Substitutions in a nanobody designed against a Neisseria phage associated protein

The target is a phage associated protein from Neisseria, or possibly one domain of it. The site is a helical stretch bearing charged and aromatic side chains, together with a neighboring, largely hydrophobic loop.

Target sequence: MKTSTVVFGGFFMADNGERIQIPVLENPDIREINYFFSVSNFEKKAGVLVFRIIPEPKFGNTELTIYFEEGCYLPMIQTILEDGDIEVKNLKTENYSGKAREILGDSYPIEHTSKNISAIQNIISEFIRQKQTPAPMV

Starting nanobody sequence: EVQLVESGGGLVQPGGSLTLSCAASGFTFSIYIMGWYRQAPGKKRELVAGVTFSGNTLYMDSVKGRFTISRDNAKNSVYLQMNSLRAEDTAVYYCAADDGFTGIPNYWGQGTLVTVSS

All structures and changes in binding described here come from calculation, not from experiment. Residues are numbered sequentially along each chain, not by an antibody scheme. Each trial is made from the best design so far, called the reference, and compared with it.

In the starting model, the nanobody's CDR2 loop surrounds target Glu32, whose carboxylate accepts hydrogen bonds from Thr52, Ser54 and Asn56. Binder Phe53 lies against target Asp29, Arg31 and Glu32. Farther along the helix, binder Ile33 and Leu58 meet target Tyr35, and framework Leu47 covers target Val39. In CDR3, Phe101 rests on target Arg31, and the backbone of Gly103 forms a hydrogen bond with target Ser38.

Trial 1 introduces Gly50→Lys/Thr52→Gly/Phe53→Pro/Asn56→Pro into CDR2 and ranks worse than the reference. The variant has no reliably predicted position on the target. It removes side chains that bond to or cover target Glu32, and the prolines restrict the loop's backbone. Either effect could matter, but the substitutions cannot be judged separately.

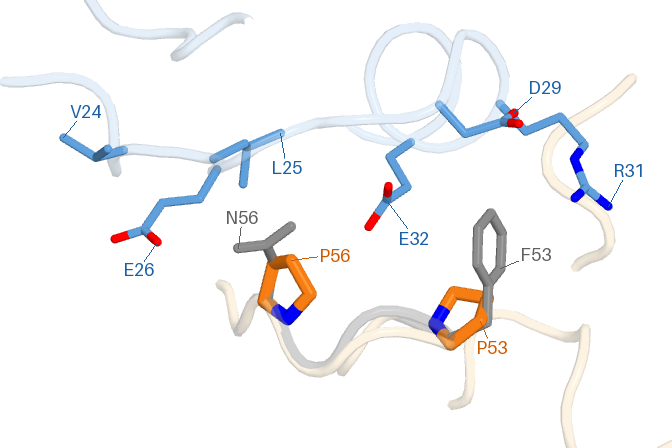
Asn56→Pro and Phe53→Pro are overlaid on the earlier pose near target Leu25, Arg31 and Glu32, with old side chains in gray, new ones in orange and target residues in blue. In every panel, a dashed line is a polar contact in that particular model; only those that persist from model to model count as bonds in the text.

In trial 2, Ser54→Asp is predicted to be damaging. The serine hydroxyl donates a hydrogen bond to target Glu32, whereas the aspartate variant cannot be placed with confidence. A likely reason is that aspartate replaces the donor with a negative charge beside another carboxylate.

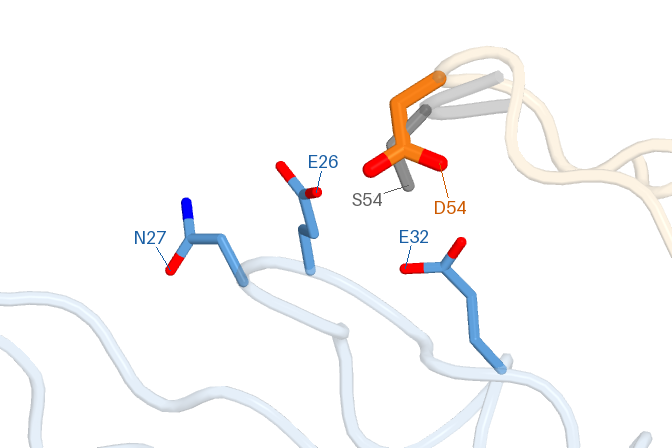
Ser54→Asp is overlaid on the earlier pose beside target Glu26, Asn27 and Glu32.

Trial 3, Ile31→Thr/Phe53→Asp/Asn56→Phe/Thr102→Ser, comes out behind in the prediction, and its binding geometry is uncertain. Binder Ile31 only grazes target Arg31, and Thr102 has no consistent partner, so suspicion falls on CDR2. There, Asp53 would face the acidic target residues Asp29 and Glu32, and Phe56 cannot reproduce the asparagine's hydrogen bonds.

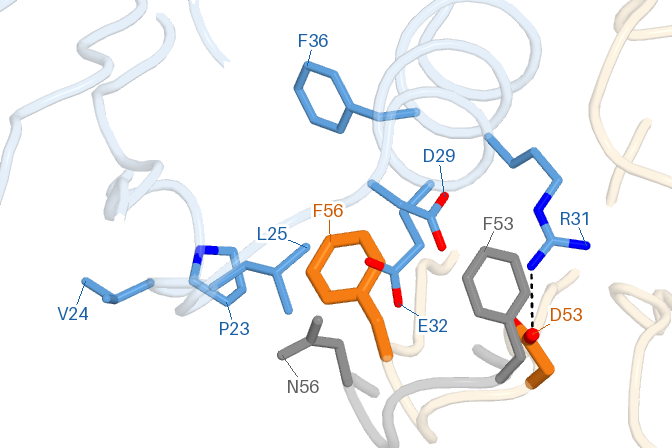
Asn56→Phe and Phe53→Asp are shown with target Leu25, Asp29, Arg31 and Glu32.

Trial 4 combines Ile33→Thr/Thr52→Glu/Phe101→His/Gly103→Phe and is disfavored by the calculation. The original residues contact target Tyr35, Glu32, Arg31 and Ser38, respectively, and no dependable complex is modelled for their replacements. Repulsion between binder Glu52 and target Glu32 is one plausible cause, and crowding by the new ring at position 103 is another.

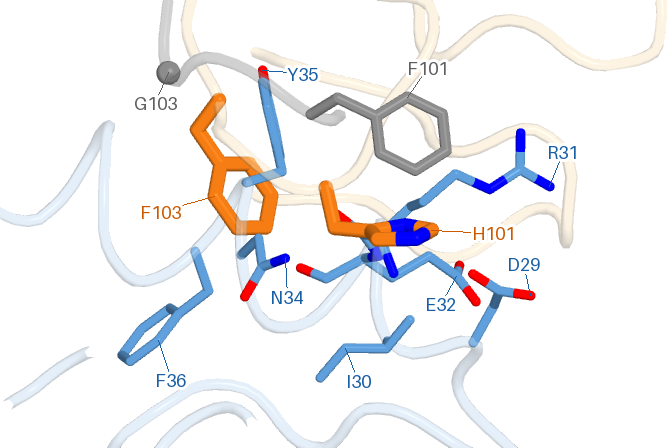
Gly103→Phe and Phe101→His are superimposed on the earlier pose near target Arg31, Asn34 and Tyr35.

With Phe29→Ser/Ile33→Phe/Phe53→Lys/Gly100→Tyr, trial 5 ranks worse and leaves the nanobody's placement unresolved. Binder Phe29 has no regular contact with the target, though it may support CDR1. The other substitutions remove the ring at position 53 and add bulk where Ile33 meets target Tyr35 and Gly100 brushes target Arg31 and Asn34. Any of these might disturb the fit.

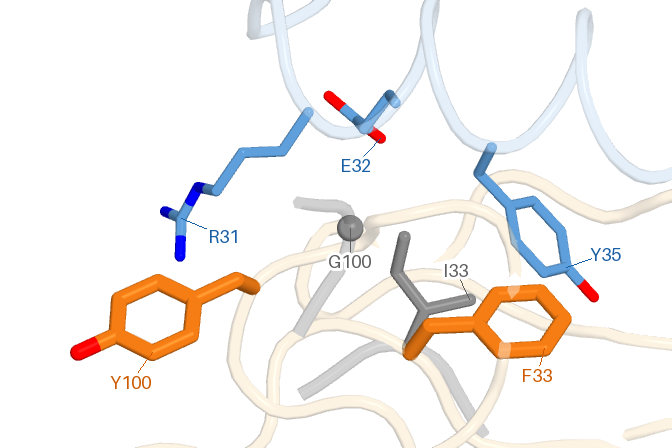
Gly100→Tyr and Ile33→Phe are overlaid on the earlier pose with target Arg31, Glu32 and Tyr35.

Trial 6 makes the single substitution Phe53→Arg, which the calculation disfavors. A positive charge might seem suited to target Asp29 and Glu32, but the phenylalanine also lies against target Arg31. The variant yields no trustworthy pose, suggesting that this patch of mixed charge is better covered by a flat, neutral ring.

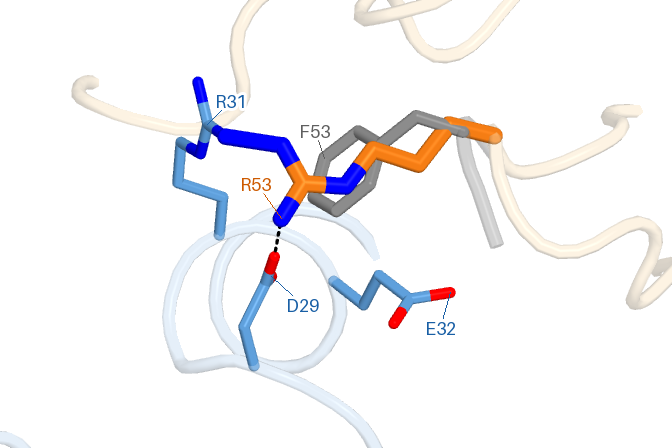
Phe53→Arg is shown beside target Asp29, Arg31 and Glu32.

In trial 7, Ile31→Trp/Ile33→Ser/Phe53→Asp is predicted to be damaging, and the new contacts cannot be assigned. Serine offers target Tyr35 less nonpolar surface than isoleucine does, and Asp53 again trades a ring for a charge near target carboxylates. Both may contribute, as may the large tryptophan at a position that previously just reached target Arg31.

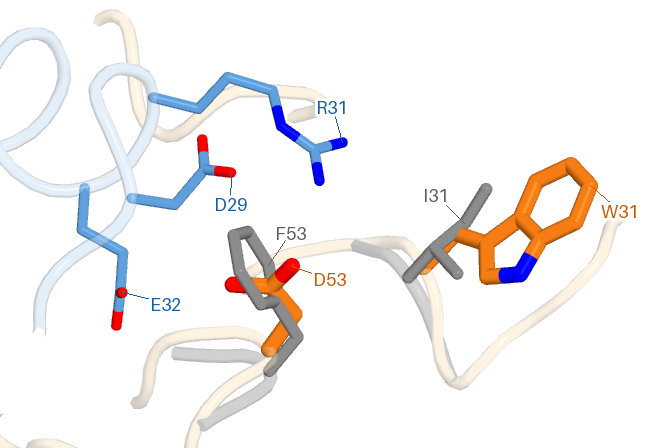
Phe53→Asp and Ile31→Trp are superimposed on the earlier pose near target Asp29, Arg31 and Glu32.

Trial 8, Ile33→Glu, ranks worse. In the reference this CDR1 isoleucine sits against target Tyr35, while with glutamate no convincing arrangement emerges. Burying a carboxylate costs it its surrounding water, and an aromatic neighbor probably offers little compensation.

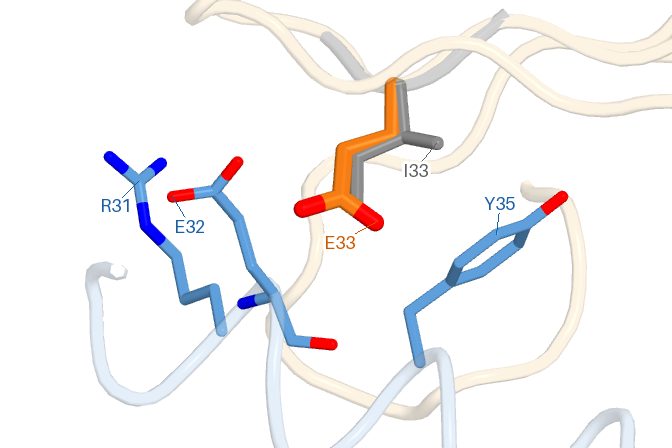
Ile33→Glu is overlaid on the earlier pose with target Arg31, Glu32 and Tyr35.

Phe53→Trp, in trial 9, comes out behind in the prediction. The model is too uncertain to show whether the indole takes over the phenyl ring's contacts with target Asp29, Arg31 and Glu32. Aromatic character alone seems insufficient here, and ring size or shape may also matter.

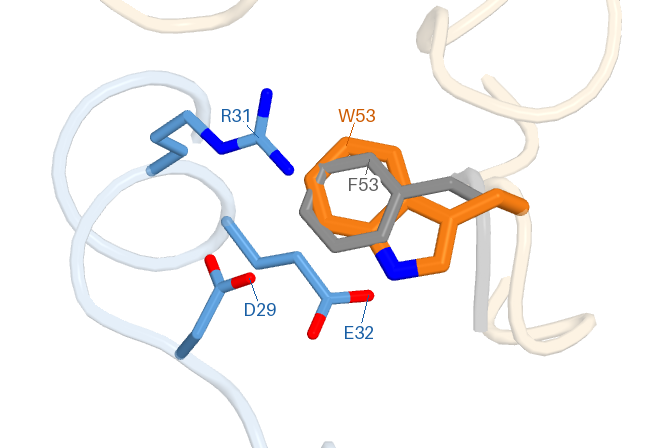
Phe53→Trp appears with target Asp29, Arg31 and Glu32.

Trial 10 makes the substitution Phe101→Tyr, which is predicted to be advantageous and gives a new reference. Both CDR3 rings rest against target Arg31, a suitable pairing because an aromatic face can interact with arginine's charged group and its hydrocarbon stem. The added hydroxyl has no evident partner, so the contacts do not explain the gain.

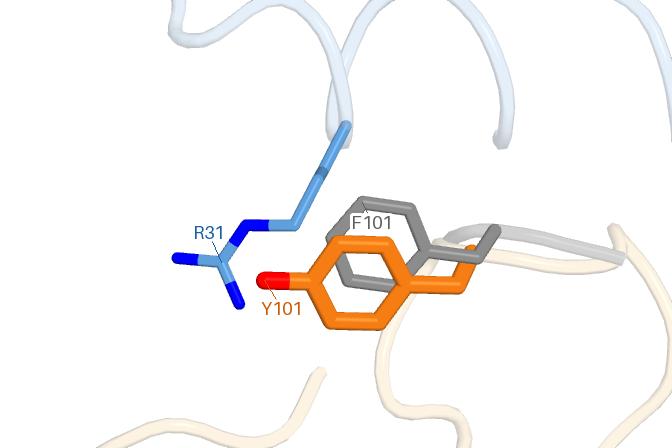
Phe101→Tyr is shown next to target Arg31.

In trial 11, Ile104→Gly ranks better and is carried forward. The isoleucine has no persistent contact with the target, and the glycine only brushes target Ser38. So light a touch hardly accounts for the result, although removing a branched side chain may let CDR3 settle more easily beside the helix.

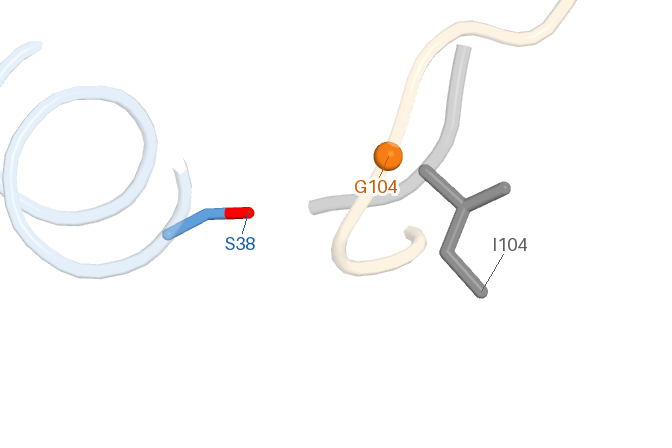
Ile104→Gly is shown near target Ser38.

Trial 12, Ile31→Glu/Leu58→Ile/Tyr101→Glu, is favored by the calculation and becomes the reference. Binder Leu58 by now contacts target Leu25, Tyr35 and Phe36, and isoleucine keeps these partners while also reaching target Pro23. Binder position 31 still only grazes target Arg31, and Glu101 lies against that arginine as the tyrosine did. The glutamates may complement its positive charge, but their effect cannot be separated from the altered hydrophobic packing.

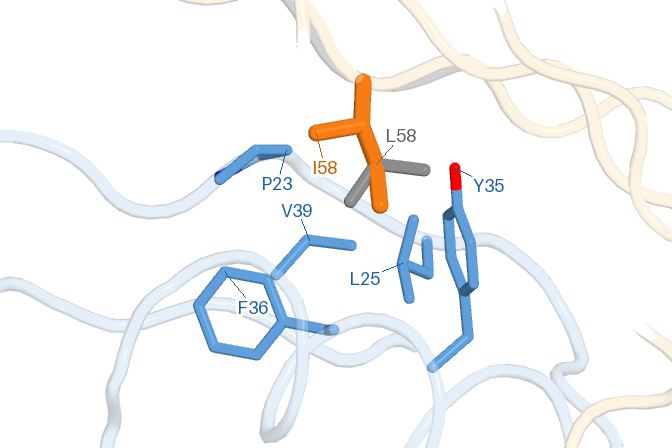
Leu58→Ile appears among target Pro23, Leu25, Tyr35, Phe36 and Val39.

With Asn56→Ile, trial 13 ranks far worse. Isoleucine retains the asparagine's contact with target Leu25 but loses its hydrogen bonds to target Glu32 and the Glu26 backbone. Elsewhere, binder Ile58 exchanges target Pro23 for Val39, the binder's Ser54 backbone gains a bond to target Glu32, and binder Gly103 loses its bond to target Ser38. The likely difficulty is that isoleucine surrenders polar interactions without reaching any new surface in return.

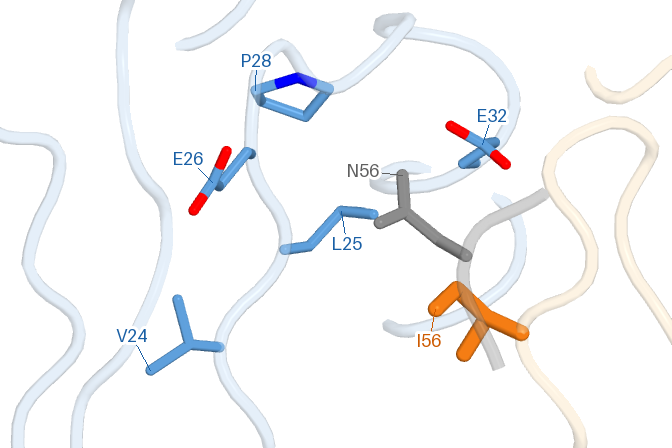
Asn56→Ile is shown with target Leu25, Glu26 and Glu32.

Trial 14 introduces Phe53→Trp/Asp98→Glu/Asp99→Tyr and is disfavored by the calculation. Trp53 keeps the phenylalanine's partners, and Glu98 stays against target Tyr35. Tyr99 lies against target Arg31, which Asp99 scarcely reached, and the backbones of binder Tyr99 and Glu31 form hydrogen bonds to that arginine. The bond from binder Gly103 to target Ser38 disappears. These contacts do not clearly explain the result, although Trp53 is also unfavorable alone in trial 9.

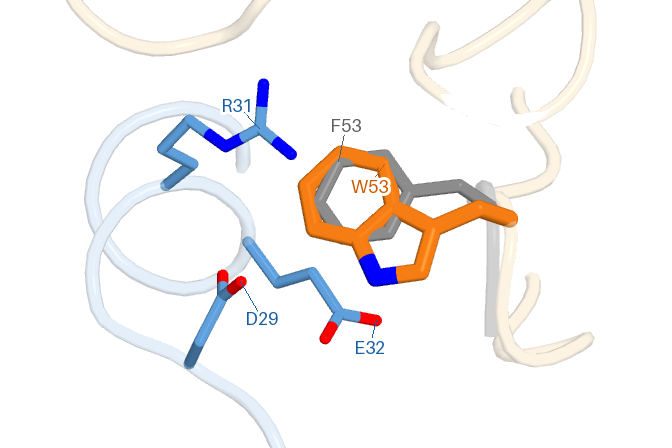
Phe53→Trp is drawn beside target Asp29, Arg31 and Glu32.

In trial 15, Asp98→Gly is predicted to be damaging. This CDR3 aspartate rests against target Tyr35, a contact that glycine cannot maintain. Binder Tyr37 gains a hydrogen bond to that tyrosine, while binder Asn56 loses its bond to target Glu32. The aspartate may therefore both fill space and help orient the nanobody.

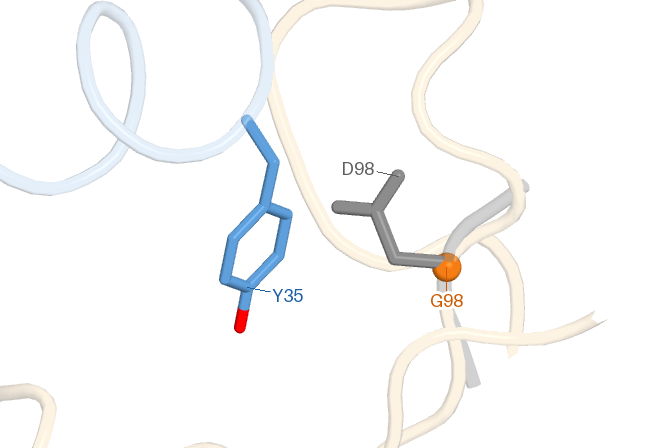
Asp98→Gly is shown beside target Tyr35.

Trial 16, Glu31→Asp/Asn56→Trp/Ile58→Leu/Glu101→Trp, comes out ahead in the prediction and is adopted. Trp56 gives up the asparagine's hydrogen bonds but spreads across target Phe8, Pro23, Leu25 and Phe36 and bonds to the Pro23 backbone. Unlike isoleucine, an indole offers both a broad nonpolar face and an NH donor, which may repay the loss. Leu58 keeps target Pro23, Tyr35 and Phe36 but leaves Leu25, and Asp31 remains at the fringe of target Arg31. Trp101 covers target Ile30 as well as Arg31. The backbone of binder Gly100 gains a bond to target Asn34, while that of Gly103 loses its bond to target Ser38. No single substitution can be given the credit.

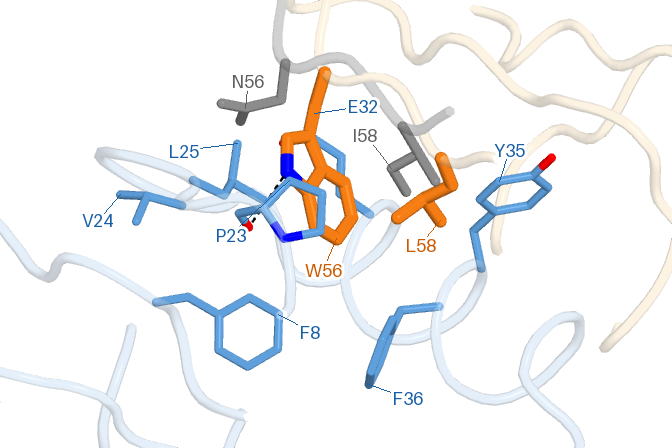
Asn56→Trp and Ile58→Leu appear with target Phe8, Pro23, Leu25, Tyr35 and Phe36.

The design from trial 16 is the best overall. It ranks far better than the start, and its interface is predicted with confidence. Its net substitutions are Ile31→Asp/Asn56→Trp/Phe101→Trp/Ile104→Gly.

Final nanobody sequence: EVQLVESGGGLVQPGGSLTLSCAASGFTFSDYIMGWYRQAPGKKRELVAGVTFSGWTLYMDSVKGRFTISRDNAKNSVYLQMNSLRAEDTAVYYCAADDGWTGGPNYWGQGTLVTVSS

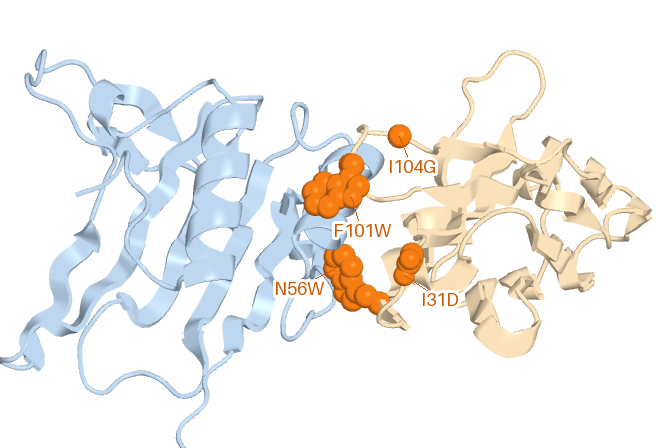
The whole final complex shows the target in pale blue, the binder in pale orange and the side chains that differ from the start as orange spheres.

Against this target, the predictions favor a polar center flanked by nonpolar packing. Small hydroxyl side chains at binder positions 52 and 54 serve target Glu32, and phenylalanine at 53 is preferred to arginine or tryptophan. Aliphatic residues at 33, 47 and 58 cover the surface around target Tyr35, Phe36 and Val39, with binder Asp98 also contacting Tyr35. Position 56 appears to suit a side chain that both packs and donates a hydrogen bond, tryptophan in the best combination. At 101, facing target Arg31, tyrosine, glutamate and tryptophan each occur in favored designs, and at 104 glycine is preferred to isoleucine. The predictions argue against acidic residues at 33 and 54, and probably at 52 and 53, as well as glycine at 98 and, especially, isoleucine at 56.